Q: Which surface of the target, a PilZ domain-containing protein, does this nanobody cover?
Target: MFTDDKRNFRRMQINTPAKLTTIEPIAGLNYNAECVDLSATGLSLHLDELLEPNSILLVHIDSTHPSIAPLDATAKVIRASKEDDGTITAGLEIIQFN
Starting nanobody: EVQLVESGGGVVQPGGSLRLSCAASGFTVSSAFLYWYRQAAGIERELIASIITDNYIKYVDSVKGRFTISRDNSENTMYLQMNSLRAEDTGLYYCAAIARRRGAPVIEGNMLYWGQGTLVTVSS

This is the structural model for those sequences.
């Protein structure tokens, strides 16, 4: 029998467009990204720019599906890397849902 | 139409105080990310204070303990209280915000808006 509160925040694979706006340390830069997966505490992105770790971003995901609510959240870049195939990825921790 | 209008700049002696105001229209300061920047001659514009969330207020080290950023939601205005002013605080002070303008379509998202600046001169 398994009782783990953290298991209630499983990642959902969504593969949907996301719009990012930098908040700190640099304000006002905009990026387009793909949100690969999403949970209550974090998200994974594919994008064309290597993000700086510890940056604060505004993340907006507009739902194209009526049963999925739009996301508008303030998040922190935890990791960012360029993969061998040229894909640039980032992992973000959600600080606050807006 | 979004506007940010700074006021309160002027000439003050070292050790003095000034309070800058930034009146906002076209968006609500309570739902925005709010910033003060300054620019001294020959130097790039420097972020000095920000309100990120209700519980995340940040300052650059050179102004910590001397400057206080705040907002008044009933006046739709943000402020910078500047105490213990020094000659190196001289410069053009800008307010800025990342906000969603009133009536914006969902696809537009949040935008960065700037005021035109107010001059602060600290000299004996």
């Amino acid at each position: 029998m398994f009782t783990d509160d953290k298991r209630n925040f499983r990642r959902m694979q969504i593969n949907t467009p996301a719009k990012l706006t930098t908040i700190e340390p640099i304000a006002g830069l905009n990026y387009n990204a793909e949100c690969v997966d999403l949970s209550a505490t974090g998200l994974s992105l594919h994008l064309d720019e290597l993000l700086e770790p510890n940056s604060i971003l505004l993340v907006h995901i507009d739902s194209t599906h009526p049963s999925i609510a739009p996301l508008d959240a303030t998040a922190k870049v935890i990791r960012a890397s360029k993969e061998d195939d040229g894909t640039i990825t980032a992992g973000l921790e959600i600080i606050q849902f807006n | 139409e979004v506007q940010l209008v700074e006021s309160g700049g002027g000439v003050v002696q070292p050790g003095g105080s000034l309070r800058l105001s930034c009146a906002a229209s076209g968006f609500t300061v309570s739902s925005a990310f709010l910033y003060w920047y300054r620019q001294a001659a020959g130097i790039e514009r420097e972020l000095i204070a920000s309100i990120i969330t209700d519980n995340y207020i940040k300052y650059v080290d050179s102004v910590k303990g001397r400057f206080t950023i705040s907002r008044d939601n009933s006046e739709n205005t943000m402020y910078l209280q500047m105490n213990s002013l020094r000659a190196e605080d001289t410069g053009l002070y800008y307010c800025a915000a990342i906000a969603r303008r009133r009536g914006a379509p969902v696809i537009e998202g949040n935008m960065l808006y700037w005021g035109q600046g107010t001059l602060v001169t600290v000299s004996s």

A: It covers a patch made mostly of strands, including the target's hydrophobic I23, L58 and I95 and acidic E24, plus the loop at A27. Numbering runs sequentially along each chain, not by an antibody scheme. Every structure and binding effect described here is computed, not measured.

Q: The first round is S50T+K58R. Would the binder be expected to hold the target more firmly?

A: Yes, more firmly, by prediction. Both CDR2 positions face target E24. The binder's K58 only rests against it, whereas R58 adds a salt bridge. T50 just grazes it, giving up the hydrogen bond of S50. Binder I52 also shifts from target I23 to I56. The charge pairing may help, but neither mutation is tested alone. This variant becomes the parent, the design that further mutations build on.

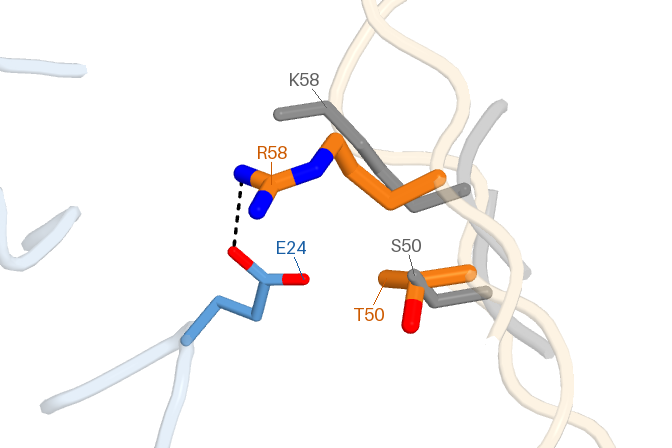
S50T+K58R beside target E24, with old side chains gray, new ones orange and target residues blue. Only one of the repeated predictions is pictured each time, with dashes for its possible hydrogen bonds; only those that persist from model to model count as bonds in the text.

Q: Is Y35L predicted to strengthen or weaken binding?

A: To weaken it greatly. In CDR1, Y35 hydrogen-bonds to the backbone of target I23 and touches A27. With leucine, no reliable bound arrangement emerges, plausibly because it is shorter and has no hydroxyl to make that bond.

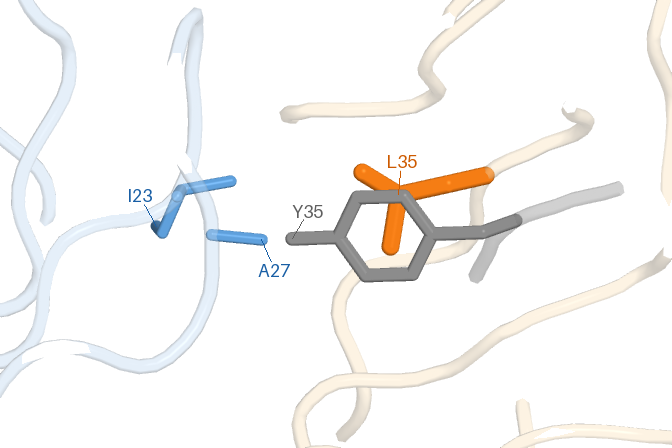
Y35L with target I23 and A27.

Q: Verdict on I52W?

A: Strongly detrimental, as modelled. I52 in CDR2 sits against target E24 and I56, and the tryptophan variant cannot be placed with confidence. Its double ring is probably too bulky for that space.

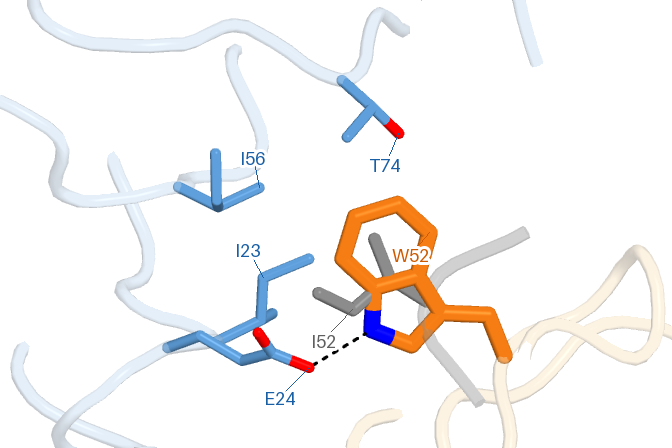
I52W among target I23, E24, I56 and T74.

Q: Would F33N+I98Y give a firmer hold?

A: No, the predicted hold is far weaker. In the parent, F33 of CDR1 covers target I23 and L58, while I98 of CDR3 meets target T21, I23 and A27. The variant has no dependable pose. Making both hydrophobic contacts more polar may be costly, but the effects cannot be separated.

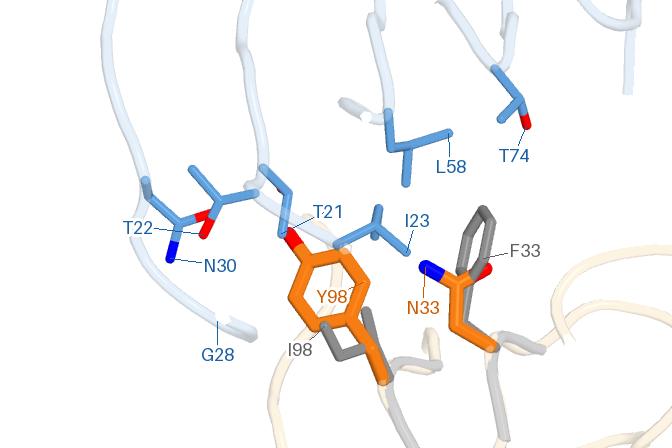
F33N+I98Y overlaid on the parent's pose, near target T21, I23 and L58.

Q: Does I52K strengthen or weaken predicted binding?

A: It weakens it sharply. Lysine might seem a partner for target E24, yet the binder no longer settles convincingly. Together with the tryptophan result, this suggests that the spot beside target I56 suits a compact hydrophobic side chain.

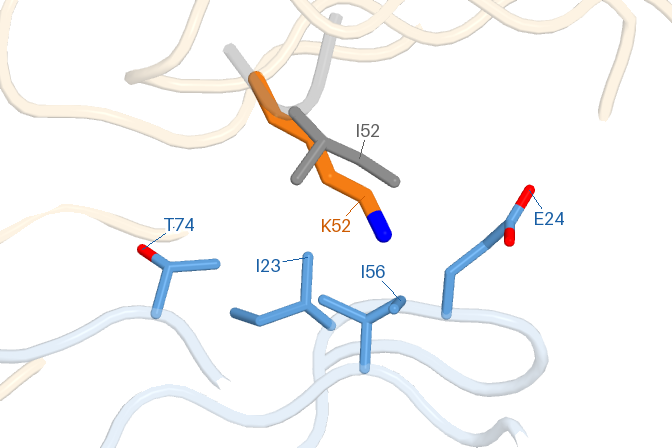
I52K overlaid on the parent's pose, with target I23, E24, I56 and T74.

Q: What is the verdict on T50Y?

A: Very detrimental in the prediction. The binder's T50 only brushes target E24, but light contact need not mean spare room. Tyrosine leaves the docking uncertain, probably by crowding the interface.

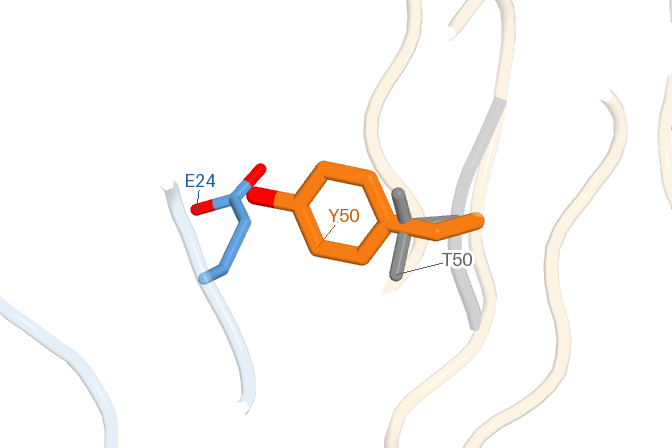
T50Y overlaid on the parent's pose, beside target E24.

Q: With F33M, would the binder grip more firmly?

A: No, it is expected to grip much less firmly. The binder's F33 lies on target I23 and L58, and methionine yields no trustworthy complex. Hydrophobicity alone seems insufficient here: a flat, rigid ring may fit where a flexible chain does not.

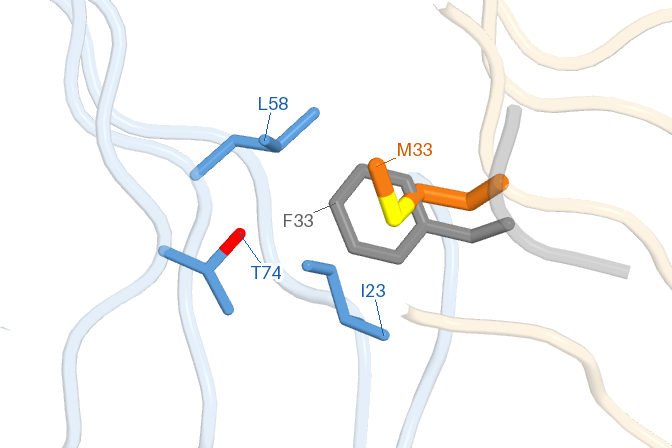
F33M with target I23, L58 and T74.

Q: Which way is R58Y predicted to move binding?

A: Toward much weaker binding. Tyrosine cannot reproduce arginine's salt bridge to target E24, and no clear binding mode remains. Both the lost charge and the stiff ring could contribute.

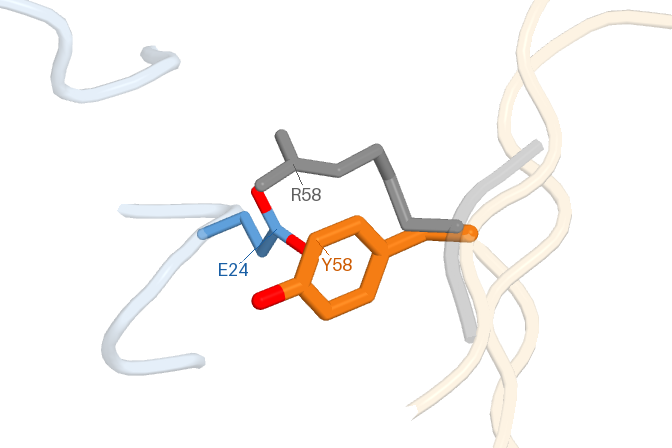
R58Y overlaid on the parent's pose, next to target E24.

Q: Verdict on R58N+I98F?

A: Beneficial, as predicted, and both mutations enter the parent. N58 replaces the salt bridge to target E24 with a hydrogen bond, so a positive charge there appears dispensable. F98 keeps isoleucine's contacts with target T21 and A27 and trades I23 for G28, where the absence of a side chain may let a ring lie close. Binder T50 now presses on target E24, while binder N110 leaves target L58. Either mutation, or both, could supply the gain.

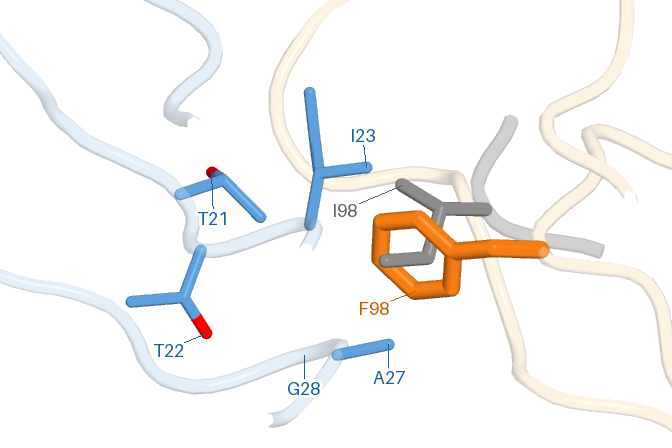
I98F with target T21, T22, I23, A27 and G28.

Q: Would Y35A+F98P tighten the hold?

A: No, the computed hold is far looser, with no credible pose. Alanine cannot make the binder's hydrogen bond to the target I23 backbone. Proline removes the aromatic ring covering target T21, A27 and G28, and may distort CDR3. Their separate costs are unknown.

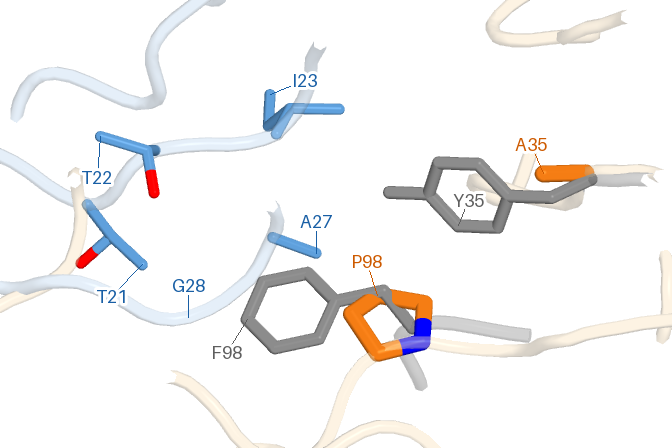
Y35A+F98P overlaid on the parent's pose, near target T21, I23, A27 and G28.

Q: Is T50A expected to strengthen or weaken binding?

A: To weaken it substantially. In the current parent, T50 both hydrogen-bonds to target E24 and nestles against it, whereas alanine hardly reaches it. Binder I52 also loses target I56, and a new hydrogen bond from binder Y37 to the target P25 backbone does not compensate. Given the tyrosine result too, this position seems to need a small side chain with a hydroxyl.

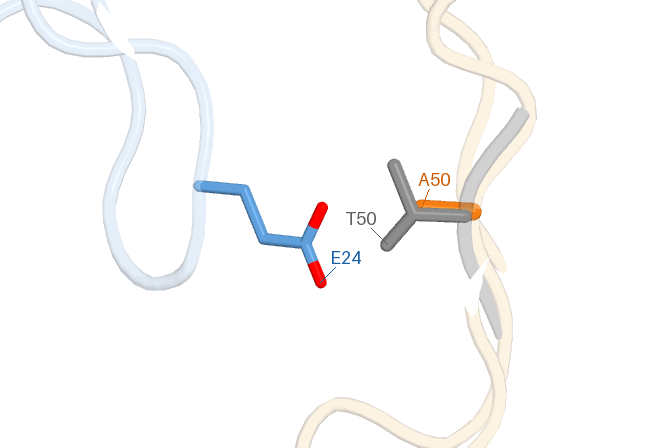
T50A beside target E24.

Q: And the verdict on R102P?

A: Beneficial in the model, so it joins the parent. Neither arginine nor proline at this CDR3 position touches the target consistently, but binder I107 gains contact with target K19. Proline may restrain the loop in a useful shape, though the contacts alone do not establish why it helps.

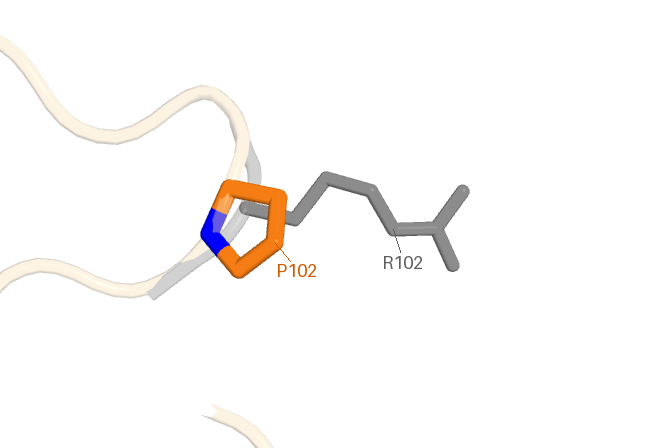
R102P, with no target residue near enough to be drawn.

Q: Would the binder hold on more firmly with Y56N?

A: No, far less firmly, by prediction. Y56 in CDR2 leans on target I95, and the asparagine variant finds no well-defined placement. A short, polar amide probably cannot cover that hydrophobic side chain as a ring does.

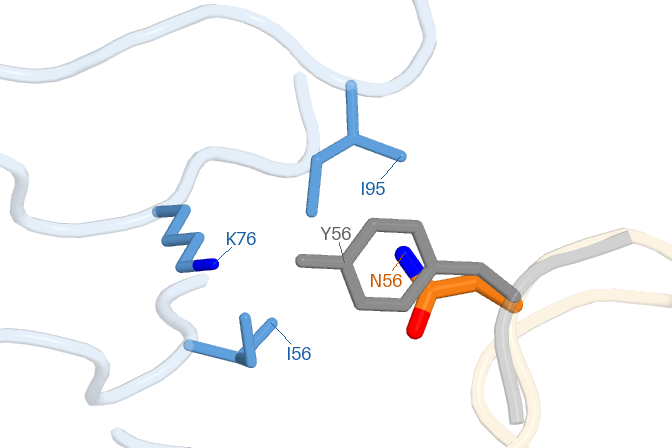
Y56N with target I56, K76 and I95.

Q: Is predicted binding stronger or weaker with I107Y?

A: Weaker. I107 in CDR3 contacts target K19 and H60, while tyrosine retains only H60. Binder E108 also loses target N30. The larger ring may nudge this stretch of loop out of position.

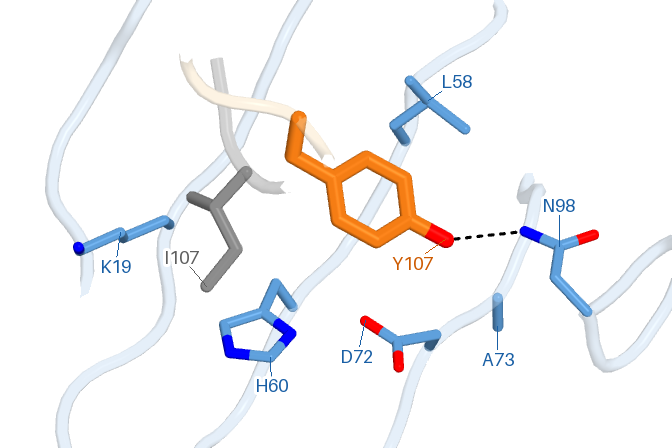
I107Y with target K19, L58, H60 and D72.

Q: Verdict on F33A+E108N?

A: Heavily detrimental, as computed. Binder A33 makes no lasting contact where phenylalanine covers target I23 and L58. Binder E108 rests on target N30, whereas asparagine only skims T21 and N30. Binder I52 picks up target I23, without rescuing the variant. The F33M round makes the missing ring a likely cause, but E108N may contribute.

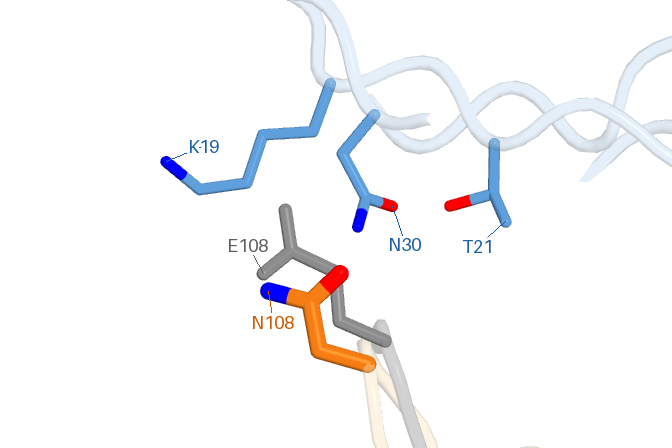
E108N with target K19, T21 and N30.

Q: Should F98E strengthen or weaken binding?

A: It is predicted to weaken it severely. The binder's ring over target T21, A27 and G28 gives way to a carboxylate, and the complex becomes uncertain. Burying a charge against these uncharged residues is probably unfavorable.

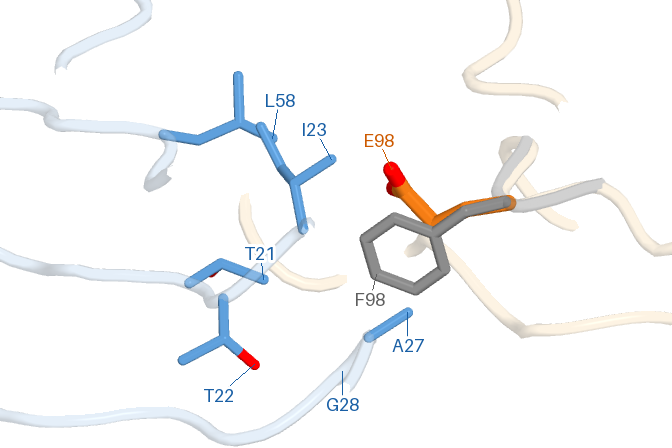
F98E overlaid on the parent's pose, near target T21, I23, A27 and G28.

Q: Which design is best overall?

A: The one carrying S50T+K58N+I98F+R102P relative to the start. Its predicted binding is far better than the starting design's, and its interface is modelled with confidence.
Its sequence: EVQLVESGGGVVQPGGSLRLSCAASGFTVSSAFLYWYRQAAGIERELIATIITDNYINYVDSVKGRFTISRDNSENTMYLQMNSLRAEDTGLYYCAAFARRPGAPVIEGNMLYWGQGTLVTVSS

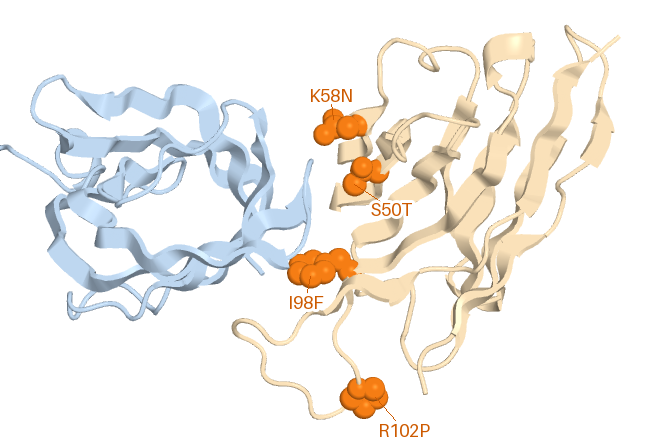
The whole final complex, with the target pale blue, the binder pale orange and side chains that differ from the start as orange spheres.

Q: What does this target want from a binder?

A: The predictions favor aromatic cover for its uncharged surfaces: binder F33 on target I23 and L58, binder Y56 on target I95, and binder F98 over target T21, A27 and G28. Isoleucine suits binder position 52, against target I56, and position 107, against target K19 and H60.

They also favor well-placed hydrogen bonds, from binder Y35 to the target I23 backbone and from the small, polar T50 and N58 to target E24. Proline is preferred to arginine at binder position 102, perhaps for loop shape.

On the binder, the predictions argue against bulky rings at 50, 52, 58 and 107, lysine at 52, glutamate at 98, removing the hydroxyl at 50, and giving up the aromatic residues at 33, 35 and 56.